# Designing a minibinder for a DUF2948 domain-containing protein from Elstera

Target sequence: MSAPGLKLKAVDSADLEILSACLQDALLPVLDLYYDGAAQEFLLVANRFRWEAPAAQERTHMAVRVRGVTGVQRKGFDLKDQGRFLALLALTYTPTETGGLLHLHCAGDSETGLRLSVKSLDLLAQDFGEPWPSASVPTHGDSGKGAV

Starting binder: QEEWYTLRNTKGGLRDEEEEEEDEEDKEYRAKAEEAGKLLKAFFDSLFDGPNPAAIEAYIRRLREQ

Modelled complex:
Amino acid sequence: MSAPGLKLKAVDSADLEILSACLQDALLPVLDLYYDGAAQEFLLVANRFRWEAPAAQERTHMAVRVRGVTGVQRKGFDLKDQGRFLALLALTYTPTETGGLLHLHCAGDSETGLRLSVKSLDLLAQDFGEPWPSASVPTHGDSGKGAV
Amino acid sequence: QEEWYTLRNTKGGLRDEEEEEEDEEDKEYRAKAEEAGKLLKAFFDSLFDGPNPAAIEAYIRRLREQ
């Protein structure tokens, strides 16, 4: 049996840095992005490399739920592209007077990604499904070849 | 010019707030995205808030078909 997947909670910047590292170069299908402002909720699914056990050279899926979301903005990609994946580079948090901005920085020629207005950081993340072999190890800093 | 676009509170897949009237291709895409969003939300509810094996199985099956 495979080792159990990750289960993480992020409620501050230090937690977020750990989650961001786990999600480096993760692929996010645009069709699996979900926003409900009445519930203050944003959902994503990530196809991620298992950075915590790199010798295994495996990928898995991770479900990420963000709570406290009061608004979402996008830049640099088309929502109607059914087959599009975003390549997540980092998660960052910038405090504001009324809460903060959780930024999903994605690969692109210009600023590409999603920006979530949040009351505070409140993320749950959990791996699901069976891991599978990765064709390559993603490269840090993303001049990489075949990071999938 | 590239700008930040505010997304509509649609309870589902992502949609720009200032989206205009859709043609038939846009409507078909929107229906597909709406169905995907329902499946995704049911999966997340089961995963984080209490077991619903049917919702988990349905979402995992969709992932296998991609």
């Amino acid at each position: 049996m495979s080792a159990p997947g990750l289960k993480l909670k992020a409620v501050d910047s230090a937690d977020l840095e750990i989650l961001s590292a786990c999600l480096q170069d993760a692929l996010l299908p645009v069709l699996d992005l979900y926003y409900d402002g009445a519930a203050q909720e944003f959902l994503l699914v990530a196809n991620r490399f298992r950075w915590e056990a790199p010798a295994a050279q495996e990928r898995t899926h991770m479900a990420v739920r963000v709570r406290g979301v009061t608004g979402v903005q996008r830049k640099g990609f088309d929502l109607k592209d059914q087959g599009r994946f975003l390549a997540l580079l980092a998660l960052t948090y910038t405090p504001t007077e009324t809460g903060g901005l959780l930024h999903l920085h994605c690969a692109g020629d210009s600023e590409t990604g999603l920006r979530l207005s949040v009351k505070s950081l409140d993320l749950l993340a959990q791996d699901f499904g069976e891991p599978w072999p990765s064709a390559s190890v993603p490269t840090h800093g993303d001049s990489g070849k075949g990071a999938v | 010019q590239e700008e930040w676009y505010t997304l509509r509170n649609t309870k589902g897949g992502l949609r720009d707030e200032e989206e205009e009237e859709e043609d038939e291709e846009d409507k078909e895409y929107r229906a597909k995205a709406e169905e995907a969003g329902k499946l995704l939300k049911a999966f997340f509810d089961s995963l984080f808030d209490g077991p619903n094996p049917a919702a988990i199985e349905a979402y995992i099956r969709r992932l296998r078909e991609q």

All structures and binding effects described here are computed predictions rather than measurements.

## Trial 1: E19K and L63Q

What happens when E19K and L63Q enter the starting binder together? Predicted binding is weaker. Binder position 19, in a loop, trades a salt bridge with target K80 for a like charge beside it. In the second helix, polar Q63 gives up leucine's contact with target H61 and F128. Either swap could be responsible, and the starting design remains the incumbent.

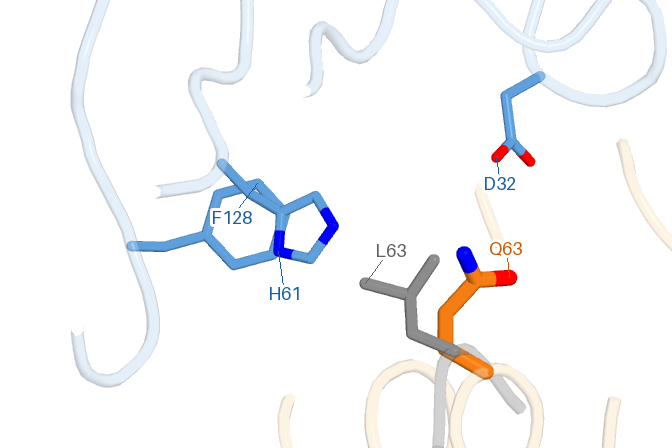
L63Q near target D32, H61 and F128, with the old side chain gray, the new one orange and target residues blue. These views use one predicted model apiece and draw its polar contacts as dashes; the description keeps to bonds found in a majority of the models.

## Trial 2: L40P

How does proline fare at position 40, in the binder's first helix? Computed binding goes down. Leucine rests against target D32 and Y34, whereas proline reaches only Y34. Proline also lacks the backbone NH that helices rely on, so both poorer packing and helix strain are plausible causes.

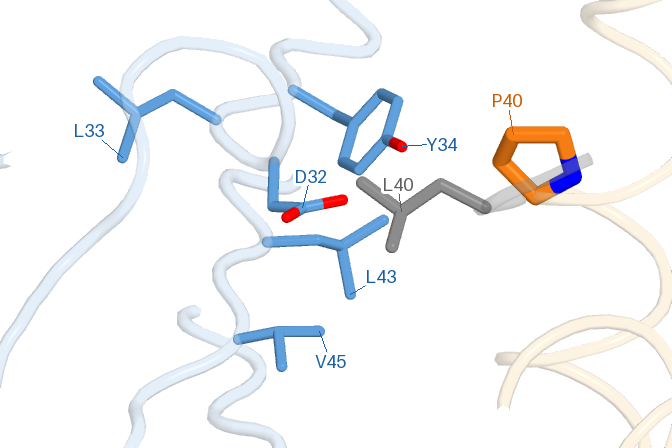
L40P with target D32, Y34 and their neighbors.

## Trial 3: L7P and N9Y

What do L7P and N9Y do in the binder's long opening loop? The design scores far below the incumbent. Proline cannot donate a backbone hydrogen bond, and position 7 loses its bond to target V72. Y9 bonds to V72 instead, leaving target G37, while binder K11 and G12 lose their backbone bonds to target Y35. The pair probably disturbs how the loop lies along the target's strands.

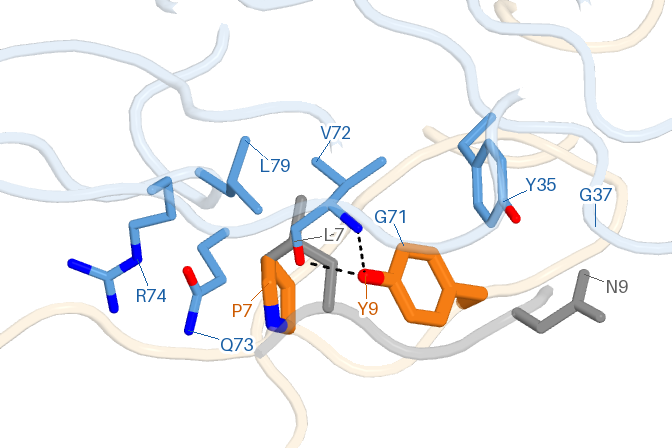
L7P and N9Y among target Y35, G37, V72 and R74.

## Trial 4: D23T

Does the loop swap D23T matter? Predicted binding is essentially unchanged, so the incumbent stays. Neither side chain makes lasting contact with the target. The salt bridge from binder E19 to target K80 disappears, which suggests that it is dispensable.

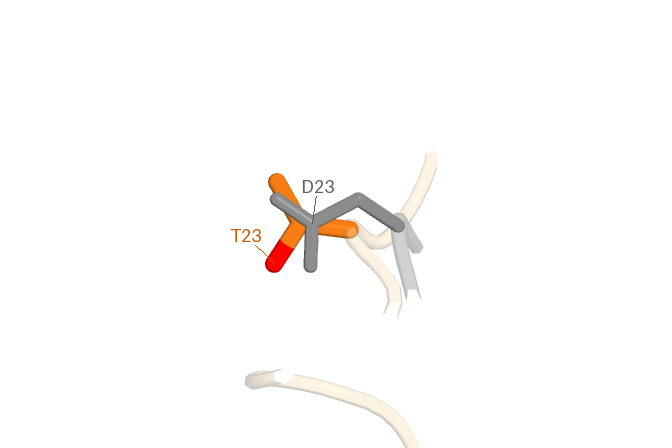
D23T, with no target residue near enough to draw.

## Trial 5: F44L

What follows from F44L in the first helix? Predicted binding is reduced. The binder's phenylalanine covers target L43, V45, A63, V64 and R65, while leucine retains only L43 and A63. Leucine may fit this largely nonpolar strand surface less well.

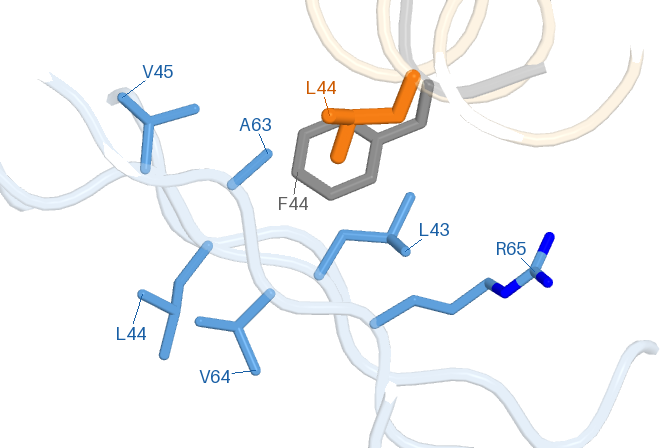
F44L facing target L43, V45, A63, V64 and R65.

## Trial 6: K41E

What does reversing a charge with K41E do? Computed binding holds about level, and the swap is not kept. The binder's helix loses a salt bridge to target E41 and places a like charge near target D36. However, the glutamate keeps lysine's contact with target Y34 and adds a hydrogen bond to it, which may compensate.

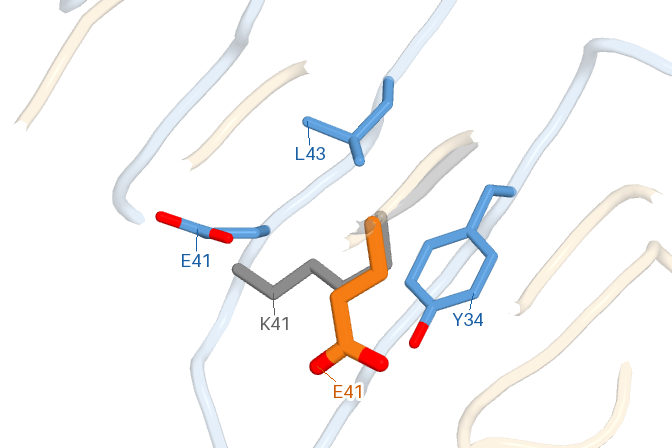
K41E beside target Y34, E41 and L43.

## Trial 7: L7I

How does the binder respond to L7I? It scores about the same as the incumbent, which stays. Isoleucine preserves both the backbone bond to target V72 and the packing against V72 and R74. The backbone bond from binder K11 to target Y35 vanishes at no apparent cost.

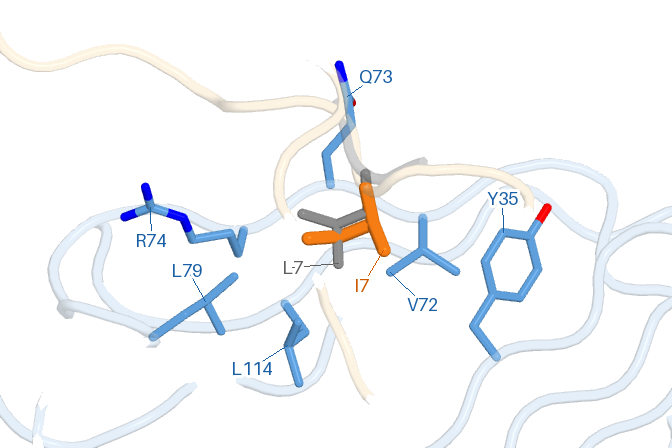
L7I near target V72, Q73 and R74.

## Trial 8: R62K

What comes of R62K in the second helix? Predicted binding hardly moves, and arginine stays. Both side chains form a salt bridge with target D32, so either positive residue appears to serve.

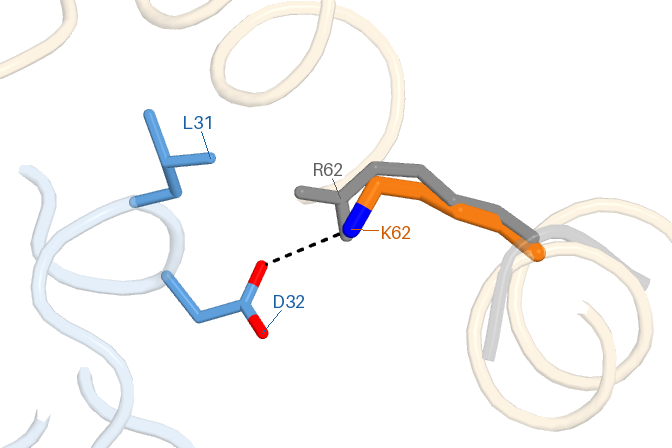
R62K next to target L31 and D32.

## Trial 9: Y29R

What is the effect of Y29R in the first helix? Predicted binding is stronger, and this design becomes the incumbent. Tyrosine lies against target L31, L79, K80 and Q82 and bonds to the backbone of L79. Arginine keeps the K80 and Q82 contacts and forms a hydrogen bond involving the backbone with Q82. With packing lost and a positive charge now near K80, the contacts do not readily explain the gain.

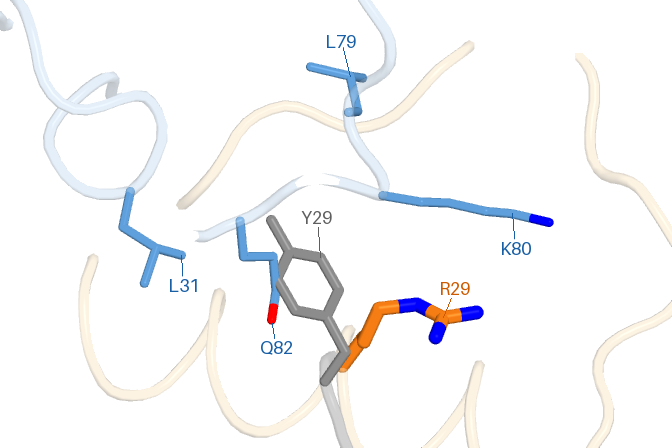
Y29R with target L31, L79, K80 and Q82.

## Trial 10: E3R and G13V

Where do the loop swaps E3R and G13V lead? Computed binding goes up, and both join Y29R in the new incumbent. Binder position 3 only grazes target R74 and K75, before and after. Position 13 shifts from brushing target L33 and Y34 to brushing Y35. Valine might stiffen the loop, but such faint contacts cannot assign credit to either swap.

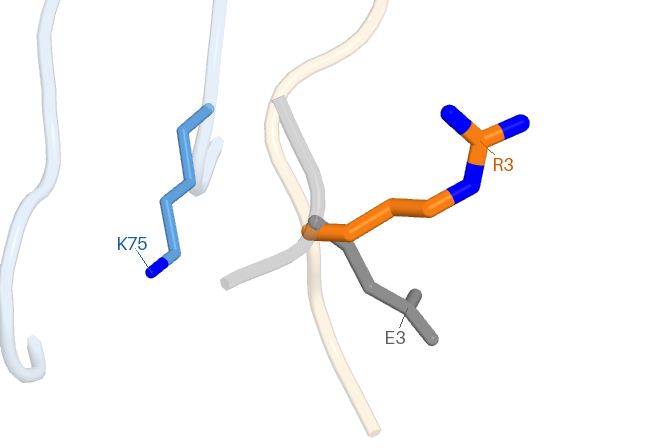
E3R near target K75.

## Trial 11: G12D and F44I

How do G12D and F44I fare together? By the model, this design is less likely to bind than the incumbent. Binder position 12 exchanges its backbone bond to target Y35 for packing and a hydrogen bond with Y34. I44 holds target L43, A63 and R65 but lets go of V45 and V64. Either change could account for the drop.

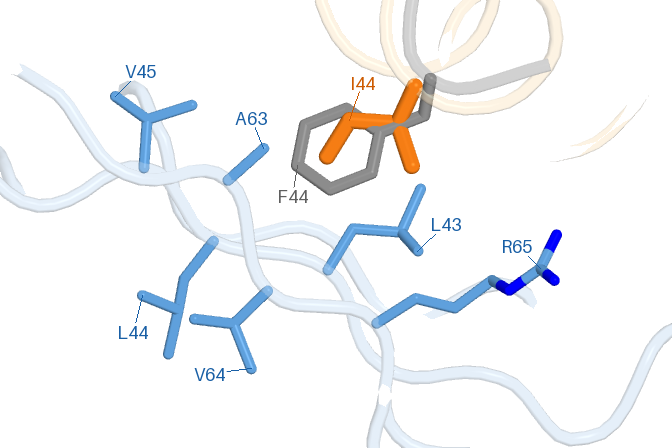
F44I facing target L43, V45, A63 and R65.

## Trial 12: R3M and L40I

What about R3M with L40I? Predicted binding is about unchanged, and neither is adopted. M3 skims target R74 and K75 as arginine does, and I40 meets target D32 as leucine does. The binder thus seems not to need a positive charge at position 3.

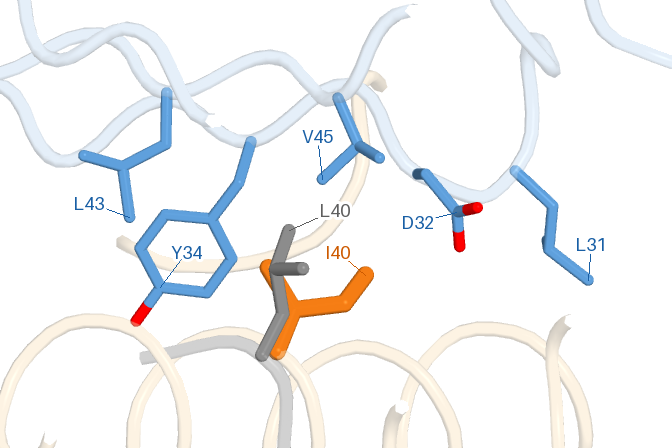
L40I near target D32, Y34 and V45.

## Trial 13: T10Q and F48L

What results from pairing T10Q with F48L? Computed binding falls sharply. In the binder's loop, position 10 loses its backbone bond to target G37. In the first helix, L48 still reaches target R65, L124 and Q126, but misses A63 and A125, which the larger ring covers. Both losses are plausible contributors.

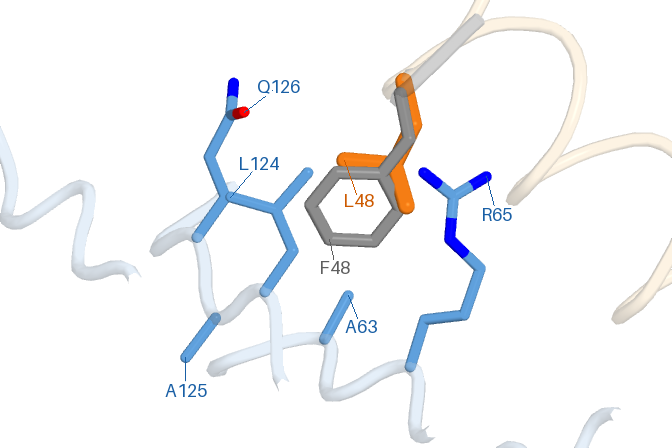
F48L against target A63, R65, L124, A125 and Q126.

## Trial 14: L7Y and G12L

How does the opening loop take L7Y and G12L? Predicted binding is much weaker. Binder Y7 keeps leucine's contacts, reaches target L79 and adds a hydrogen bond to target R74. L12 leans on target Y34 but loses glycine's backbone bond to Y35, and binder L14 slips off Y34. The same losses accompany G12D, hinting that position 12 suits glycine, though neither trial isolates it.

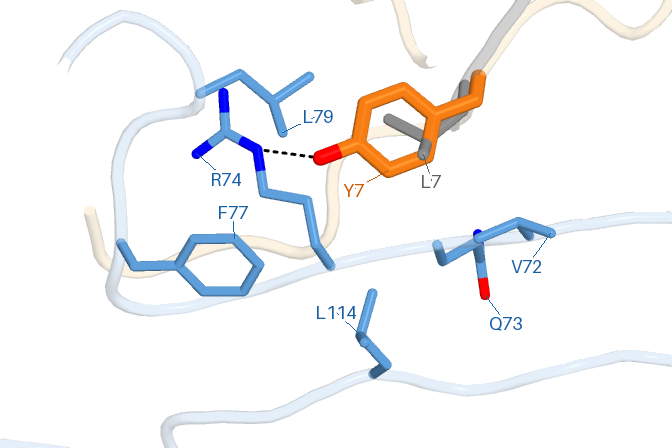
L7Y among target V72, R74, F77 and L79.

## Trial 15: R15V and F44I

What happens when F44I comes with R15V? The design scores well below the incumbent. I44 again covers target L43, A63 and R65, without V45 and V64. Binder position 15, in the loop, has only marginal contact with target L79 as either residue, though neighboring L14 loses target Y34. The contacts leave the size of the drop unexplained.

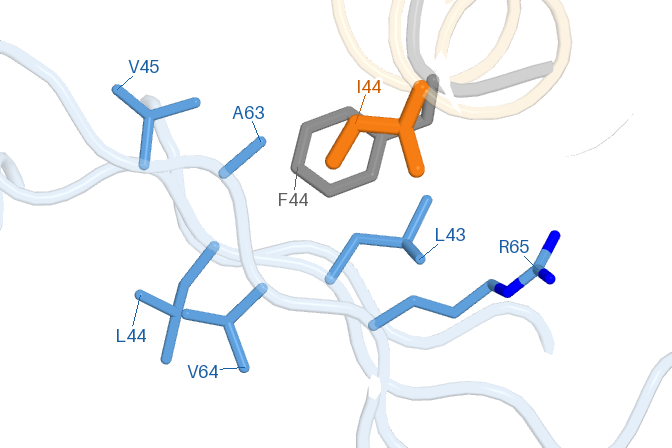
F44I with target L43, A63, V64 and R65.

## Trial 16: G37I and D49Q

What do G37I and D49Q do in the first helix? Predicted binding is greatly reduced. Binder I37 settles against target Y34, which glycine hardly reaches. Neutral Q49 loses aspartate's salt bridges to target R65 and R67. Losing that charge pairing is a likely cause, although added bulk at position 37 could also hurt.

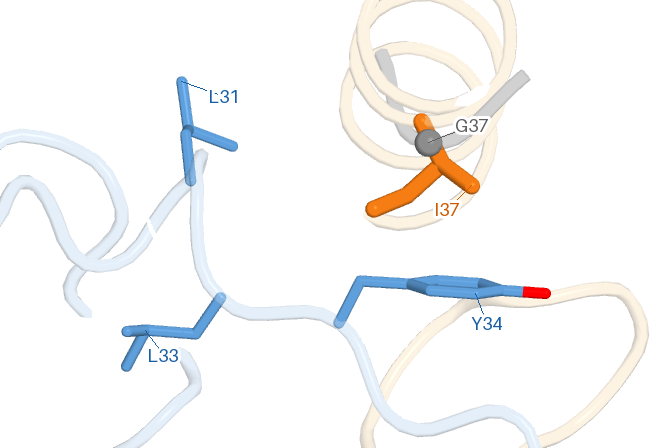
G37I beside target L31, L33 and Y34.

## Trial 17: F44I and P51G

How does F44I fare alongside P51G? Predicted binding is improved, and both swaps pass into the new incumbent. Binder I44 makes the same reduced set of contacts as before, with target L43, A63 and R65. Position 51, in the loop between the helices, has no lasting target contact as either residue. Glycine may let the helices settle differently, but neither swap is tested alone.

Since F44I appears in both gains and losses, its partner swaps seem to matter, and a ring at position 44 is not essential.

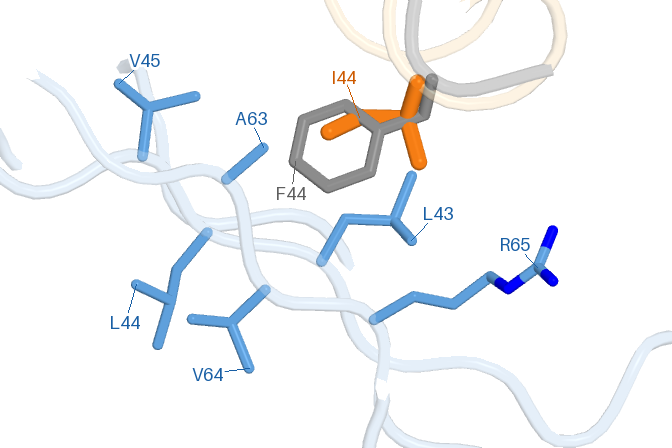
F44I over target L43, V45, A63 and R65.

## The final design

The best design overall carries E3R, G13V, Y29R, F44I and P51G. Its predicted binding is far stronger than the starting binder's, and its interface is modelled with confidence.

Final sequence: QERWYTLRNTKGVLRDEEEEEEDEEDKERRAKAEEAGKLLKAFIDSLFDGGNPAAIEAYIRRLREQ

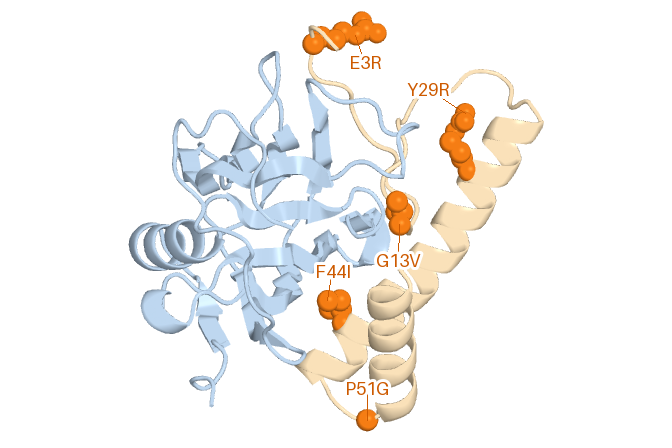
The final complex, with the target pale blue, the binder pale orange and the side chains changed from the start shown as orange spheres.

## What this target wants from a binder

The predictions favor a loop that makes backbone hydrogen bonds along the target's strands: binder Y5 to target R74, L7 to V72, G12 to Y35 and L14 to L33. Leucine or isoleucine suits binder position 7, and glycine is the safest choice at 12. Binder W4 and L14 supply broad packing, though neither is varied here.

They also favor nonpolar helix faces. That means leucine or isoleucine at binder position 40, against target D32, and phenylalanine or, in the right company, isoleucine at 44, over target L43 and A63. Binder F48 near target L124 and L63 near target F128 look worth keeping, on evidence from paired swaps only.

Among charged residues, the predictions favor aspartate at binder position 49, facing target R65, and accept either arginine or lysine at 62, facing target D32. Arginine outperforms tyrosine at 29, while positions 3, 23 and 41 tolerate the alternatives tried.

The clearest swaps to avoid are L40P and F44L, each of which lowers predicted binding alone. Proline or tyrosine at 7, larger residues at 9 or 12, and loss of the charge at 49 warrant caution, as do T10Q, R15V and G37I, although each appears only in a losing pair.